RNA pyrophosphohydrolase from Gammaproteobacteria is an enzyme that removes pyrophosphate from the 5′ end of RNA. The site considered here was a largely helical surface, rich in aromatic side chains and bordered by charged ones.

Target sequence: MIDSQGYRANVGIILCSQGKVLWGKRVRQDAWQFPQGGLDDENENVDDCLYRELHEEIGLKREDVSIIKSTKHWLRYKLPRHMIRAGTGENFIGQKQKWYLLKLKSDESNINLNASDSPEFDGWEWVNYWYPLRYVVSFKREVYRQALKELSYSFFNLSYNKKAYLDCLYVSPHKEKKSKR

Starting binder, a 74-residue minibinder: MRFLSAEERRLREREDKQMQMLFFIYYWMRENGASKEEIIQAFLSLLKNGKISPDDFELAIEIFFDDDDDDDDQ

Folding the sequences together gives this model.
Amino acid sequence: MIDSQGYRANVGIILCSQGKVLWGKRVRQDAWQFPQGGLDDENENVDDCLYRELHEEIGLKREDVSIIKSTKHWLRYKLPRHMIRAGTGENFIGQKQKWYLLKLKSDESNINLNASDSPEFDGWEWVNYWYPLRYVVSFKREVYRQALKELSYSFFNLSYNKKAYLDCLYVSPHKEKKSKR
Amino acid sequence: MRFLSAEERRLREREDKQMQMLFFIYYWMRENGASKEEIIQAFLSLLKNGKISPDDFELAIEIFFDDDDDDDDQ
Repeated sequence: MIDSQGYRANVGIILCSQGKVLWGKRVRQDAWQFPQGGLDDENENVDDCLYRELHEEIGLKREDVSIIKSTKHWLRYKLPRHMIRAGTGENFIGQKQKWYLLKLKSDESNINLNASDSPEFDGWEWVNYWYPLRYVVSFKREVYRQALKELSYSFFNLSYNKKAYLDCLYVSPHKEKKSKR
Repeated sequence: MRFLSAEERRLREREDKQMQMLFFIYYWMRENGASKEEIIQAFLSLLKNGKISPDDFELAIEIFFDDDDDDDDQ
């Protein structure tokens, strides 16, 4: 559960579909985050934890997604002191996370925030890939930055046709017009 | 529940579109062999020409060009 350095092992989920990522609103809090959840112990298979948390928090099954990439190393953050006292009262100082980029293969109607007896979220939205970095709670921001950066190339390749994308960015002076109306 | 005005929604959408543009320019230039310095100069040009805001430029530098050399995939 908590390692010798005081970190609880945890999995983060970046679920993407059609060029956007799932962003969840926490129950009873006016705060948004990516799905995440803890390993049952230090020896649990991280992929098994991923699929368990995927189902518990957003109701998706293993066949509903493909794993595109995961982060190479644990990414650590410390909790604010007041949250440590509220959370456990143990030798707990923060979390260490492995992050997964998943592609949704099934219809988004399969998303079910009430799949467990203790829902984490009461709402969700599709947002652009970097949107969460501006709005996540401050103590998670650096881990989000590192995870999003490490997975961003895989997301880019997954989500966009490079030719159509370049056409959107191309600002030709007067040689080429994209629309004739 | 958080309440966003129409003005706040439009601001967030504009900021997201600018970051999306910088994200794609970064990887497109990398795939075409551009150096980190060449990409920074492209972003500086966009800033100087008013195509992106200073806040978006600073965020893009933090995301893609922080002093940590965590990736060496160029």

The starting binder laid helix 1 along target Y131, W130, F156 and Y153, while helix 3 met target W130, L133 and nearby arginines. Each mutant was compared with the parent, the best design up to that point, and all mutations were in the binder. Every structure and outcome below was computed, and none was measured at the bench.

## Mutant 1

K17F+F23S+I25V+Y27F was computed to be favorable. In helix 1, F17 reached target C168, whereas the lysine had held no steady contact. S23 traded phenylalanine's broad aromatic packing for a hydrogen bond to target W130, still touching F156. F27 kept its packing without tyrosine's hydrogen bond to target S152, and V25 remained peripheral. No single mutation could be credited, and all four were carried forward.

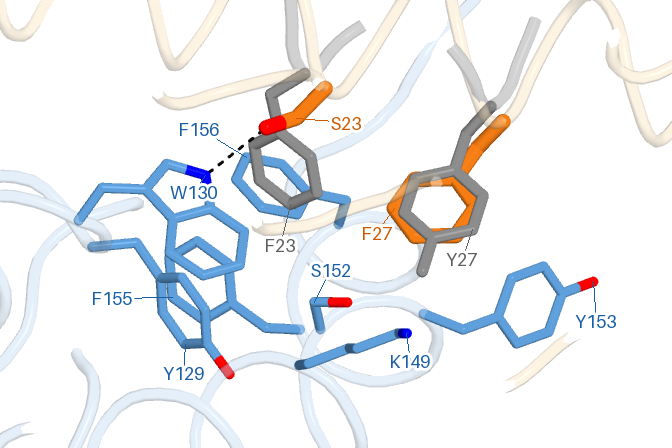
F23S and Y27F near target W130, S152, Y153 and F156, with old side chains gray, new ones orange and target residues blue. These views use one predicted model apiece and draw its polar contacts as dashes; the discussion ignores those that don't recur across predictions.

## Mutant 2

Computed binding went up with Q20N+Q74M, which became the parent. Q20 had packed against target N128 and F156; the shorter N20 hydrogen-bonded to N128 and Y165, suggesting better placement of its amide. The tail's M74 also met target Y153 and the binder shifted, so the cause was not isolated.

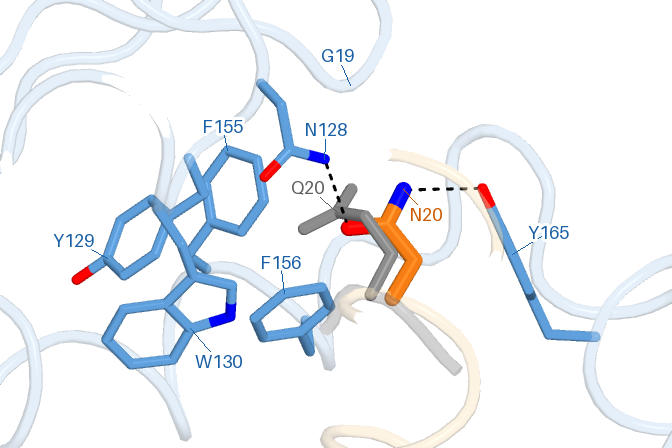
Q20N near target N128, F156 and Y165.

## Mutant 3

M1F+E15N+D72E left predicted affinity about the same, and the parent was retained. Binder positions 1 and 72 had no steady contact before or after. N15 lost the glutamate's packing against target R134, which was apparently dispensable.

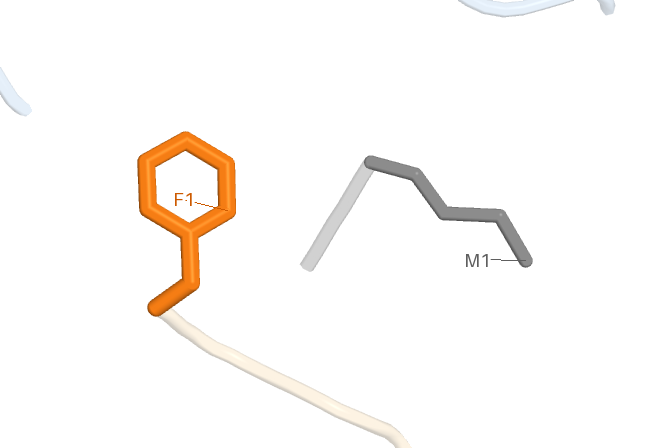
M1F, with the old binder laid onto the new pose and no target residue close enough to draw.

## Mutant 4

M1N+L59Y+F64Y gave a large predicted loss. In helix 3, both tyrosines preserved the earlier packing, Y59 against target L133 and R134 and Y64 against W130. Y59 and N1 even added hydrogen bonds. The contacts did not explain the result, although hydroxyl groups can be costly to bury.

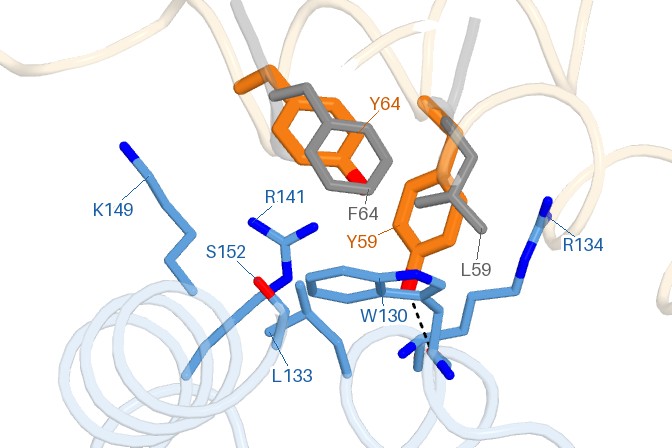
L59Y and F64Y near target W130, L133 and R134.

## Mutant 5

F27P+E31A+K51R was predicted to bind far more weakly. P27 lost the packing against target S152, A31 could not hydrogen-bond to target Y153, and loop residue R51 only grazed the target. Proline, lacking a backbone NH, may also have distorted helix 1, and the binder shifted.

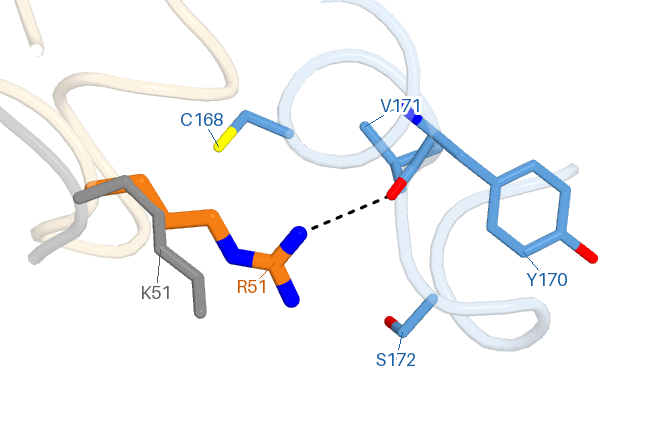
K51R near target C168, V171 and S172.

## Mutant 6

Computed binding fell sharply with D16K+E62Q+I63W, and the binder could not be placed reliably. In the parent, D16 had met target N128, E62 had paired with R141, and I63 had rested against W130 and L133. Crowding by tryptophan or added positive charge could have been responsible.

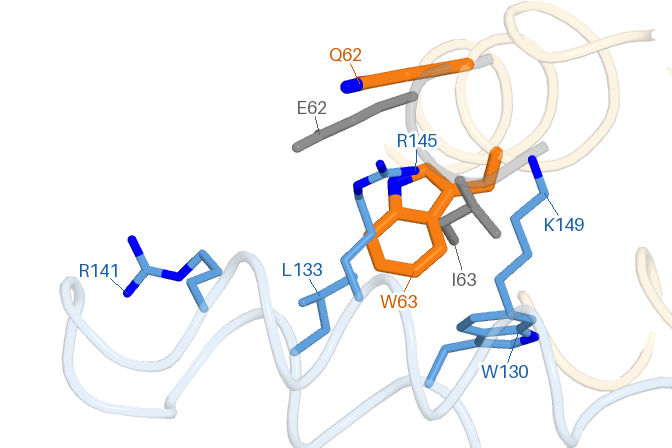
I63W and E62Q near target W130, L133, R141 and R145.

## Mutant 7

F17Y+N20T+L46P+N49Y was computed to be strongly unfavorable. Y17 lost phenylalanine's packing against target Y165 and C168. T20 kept the hydrogen bond to target N128 but released Y165 and F156. Positions 46 and 49 made no steady contact, though proline may have disrupted helix 2.

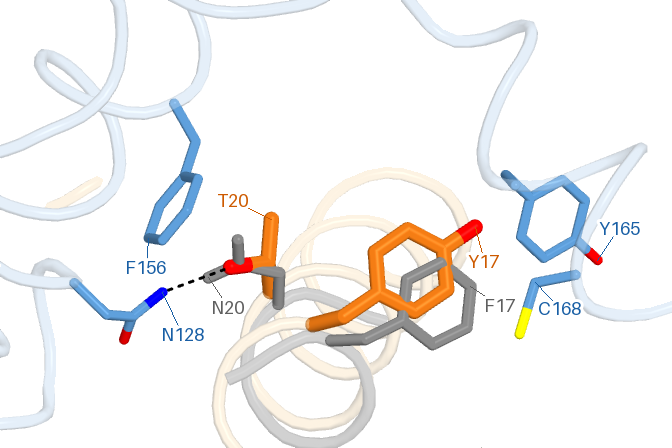
N20T and F17Y near target N128, F156, Y165 and C168.

## Mutant 8

With M1F+K36R, computed binding was essentially unchanged, and the parent stayed. F1 only brushed the target near W124, and position 36 in helix 2 had no steady contact with either side chain. Both seemed to lie outside the working interface.

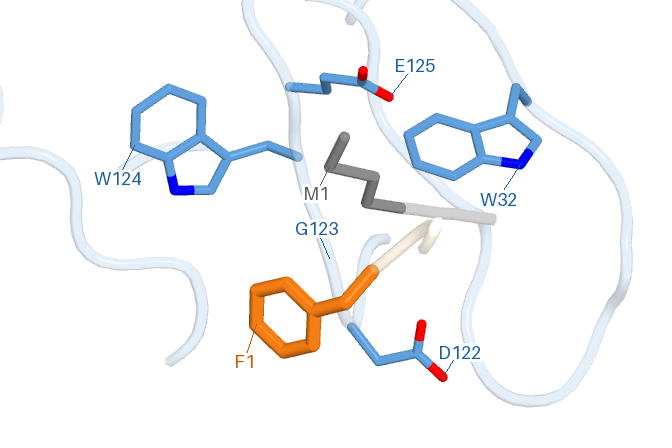
M1F near target W32, G123 and W124.

## Mutant 9

Predicted affinity was much lower for E15D+F17V+W28Y+L46V. The small V17 lost target Y165 and C168, D15 withdrew from R134, and V46 made no steady contact. Y28 gained packing against target K162 and Y165 as the binder shifted, and new salt bridges formed, but these evidently did not compensate.

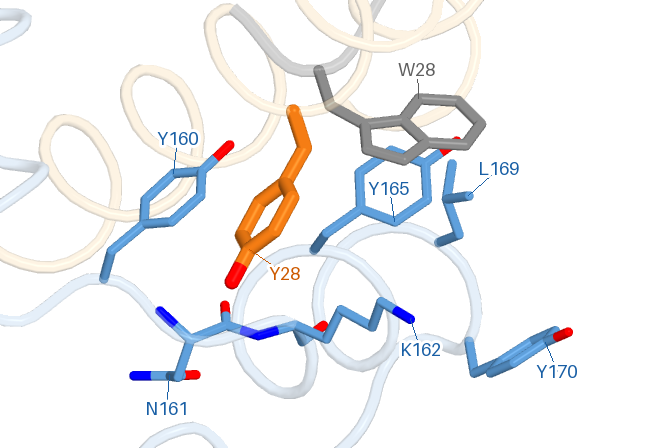
W28Y near target K162, Y165 and Y170.

## Mutant 10

A large predicted loss followed R12D+N20K+F27L+E31A. D12 could not reproduce arginine's salt bridge to target E125, and K20 lost the amide's hydrogen bonds to N128 and Y165. L27 gave up target S152, while A31 gave up Y153. The binder shifted, plausibly because helix 1 had lost anchors along its length.

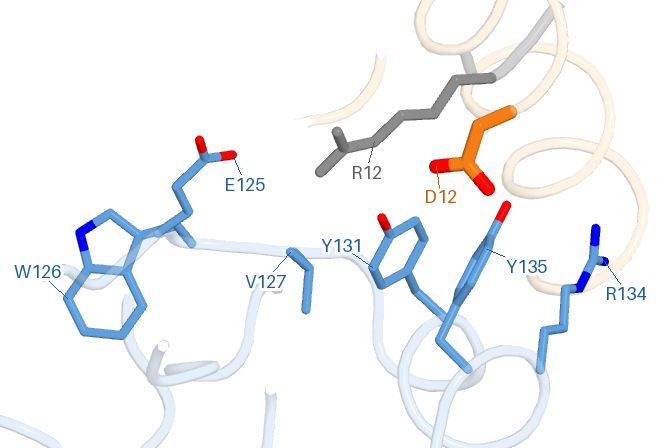
R12D near target E125, Y131 and R134.

## Mutant 11

R12E+S23E+D73N was predicted to bind far more weakly, with no dependable binding geometry. R12E reversed the charge that had paired with target E125. S23E introduced a carboxylate where a small hydroxyl had met target W130 beside F156, probably a poor environment for charge. Tail residue D73 had made no steady contact.

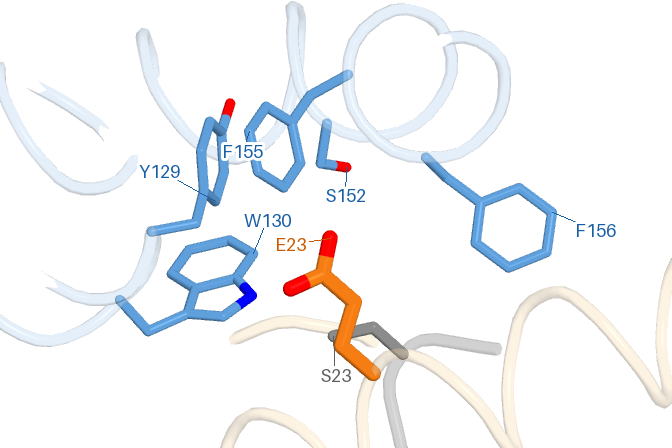
S23E near target Y129, W130 and F156.

## Mutant 12

Computed binding went down with M1W+D16S. W1 barely reached the target, and S16 still touched target N128 but lost the backbone hydrogen bond made at this position. As the binder shifted, its R12 left target E125 and its F64 left W130, which may have outweighed new salt bridges elsewhere.

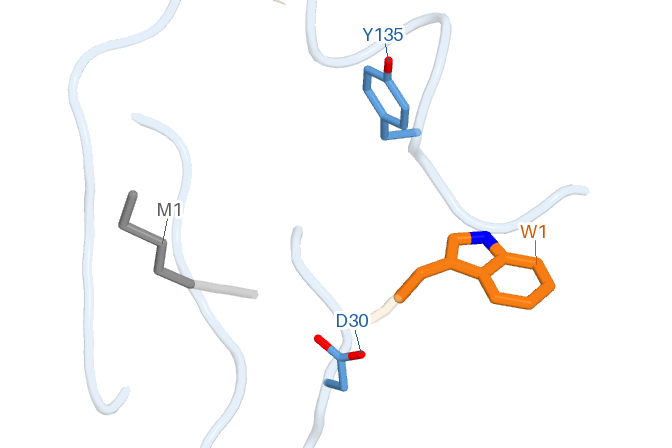
M1W near target D30 and Y135, with the old binder laid onto the new pose.

## Mutant 13

R12M+F24W was computed to be very unfavorable. M12 packed against target V127 and Y131 but could not pair with E125. The larger W24 retained target F156 while losing K162 and Y165. The binder shifted, parting its F17 from target C168 and breaking its N20 hydrogen bond to N128, consistent with a poorer fit.

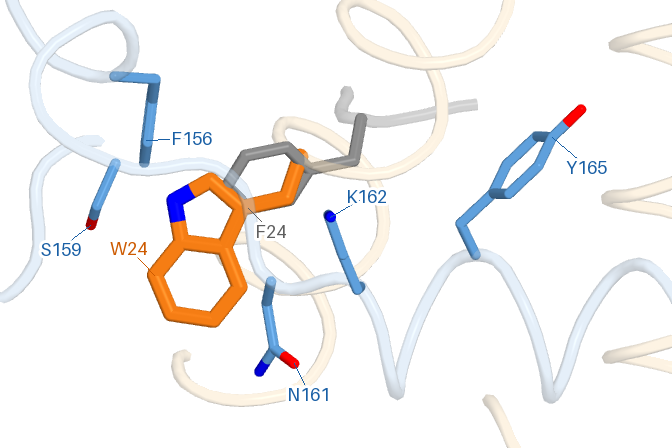
F24W near target F156, K162 and Y165.

## Mutant 14

R2Y+E62K+D71Y produced no clear predicted change and was not kept. Positions 2 and 71 had little or no target contact. K62 lost the salt bridge to target R141 but made a backbone hydrogen bond with R145. This tolerance suggested that E62Q had not been the main problem in mutant 6.

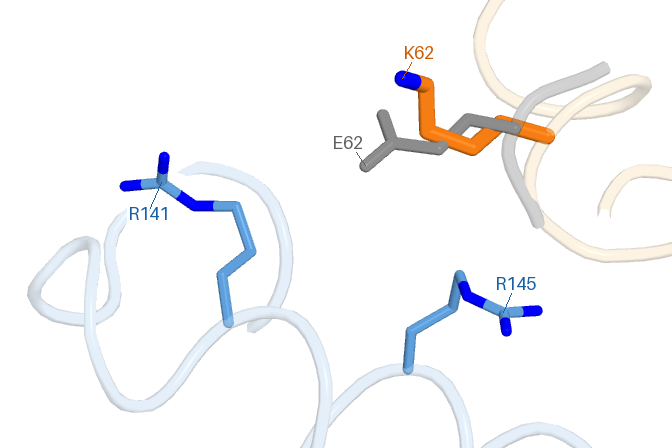
E62K near target R141 and R145.

## Mutant 15

R2A+S23T+D66S gave a predicted gain and became the parent. T23 kept serine's contacts with target W130 and F156, its extra methyl perhaps filling space. D66 had lain near the like-charged target E142; neutral S66 removed that likely repulsion and packed against R145. A2 lost only a glancing contact, while binder F24 gained target L166.

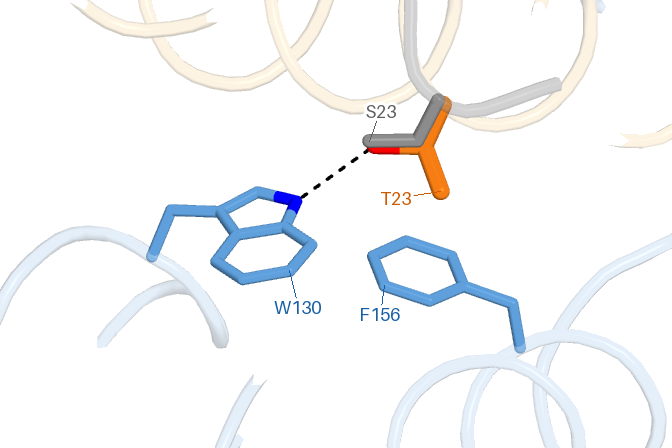
S23T near target W130 and F156.

## Mutant 16

Computed binding dropped steeply with F17L+N20S+Y26H+E31P. L17 lost target Y165 and C168, S20 lost the hydrogen bonds to N128 and Y165, and P31 lost the one to Y153. H26 stayed marginal. Proline may also have strained helix 1, and the shifted binder no longer held F24 against target F156.

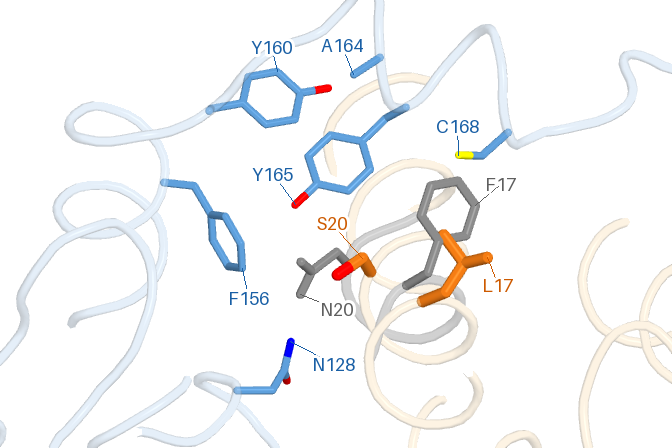
N20S and F17L near target N128, F156, Y165 and C168.

## Mutant 17

Predicted affinity was lower for M21A+T23S+I63A. A21 exchanged target Y165 and C168 for L169, and A63 kept W130 but lost L133 and the backbone hydrogen bond with R145. S23 made the same contacts as threonine. Reduced nonpolar packing was a plausible cause, and the parent was retained.

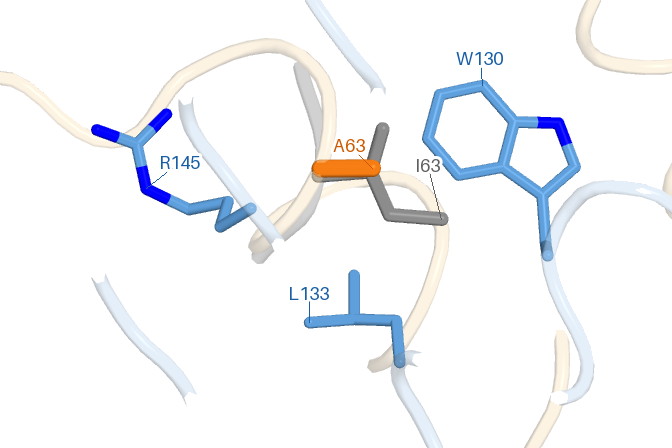
I63A near target W130, L133 and R145.

## What the predictions favored

Mutant 15 was the best design overall, carrying R2A+K17F+Q20N+F23T+I25V+Y27F+D66S+Q74M. It had a confidently modelled interface and was predicted to bind far more tightly than the start.

Final binder: MAFLSAEERRLREREDFQMNMLTFVYFWMRENGASKEEIIQAFLSLLKNGKISPDDFELAIEIFFSDDDDDDDM

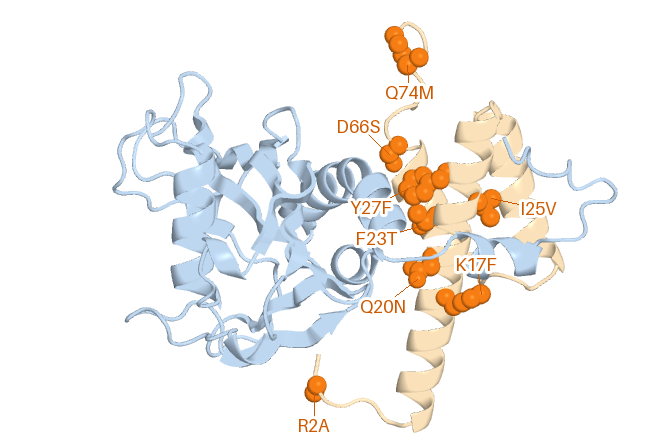
The final complex, with the target pale blue, the binder pale orange and side chains that differ from the start as orange spheres.

Because mutations came in groups, individual preferences remained inferences. The predictions favored a nonpolar face on helix 1: binder F17 and M21 against target Y165 and C168, F24 against F156 and Y165, and F27 against S152 and Y153. Within that face they favored compact hydrogen-bonding side chains, an amide at 20 for target N128 and Y165 and a small hydroxyl at 23 for W130. Binder R12 paired with target E125 at one end, and E31 bonded to Y153 at the other.

On helix 3, the predictions favored hydrophobic L59, I63 and F64 over the target's W130 and L133 patch, followed by a neutral residue at 66 near target E142. The charge at binder 62 appeared negotiable, as did the side chains at 36, 71 and 72. Changes to avoid, judging by the predicted losses they accompanied, included prolines in helices, loss of the positive charge at 12, replacement of F17 or N20, a carboxylate at 23, and bulkier side chains at 24, 59, 63 or 64.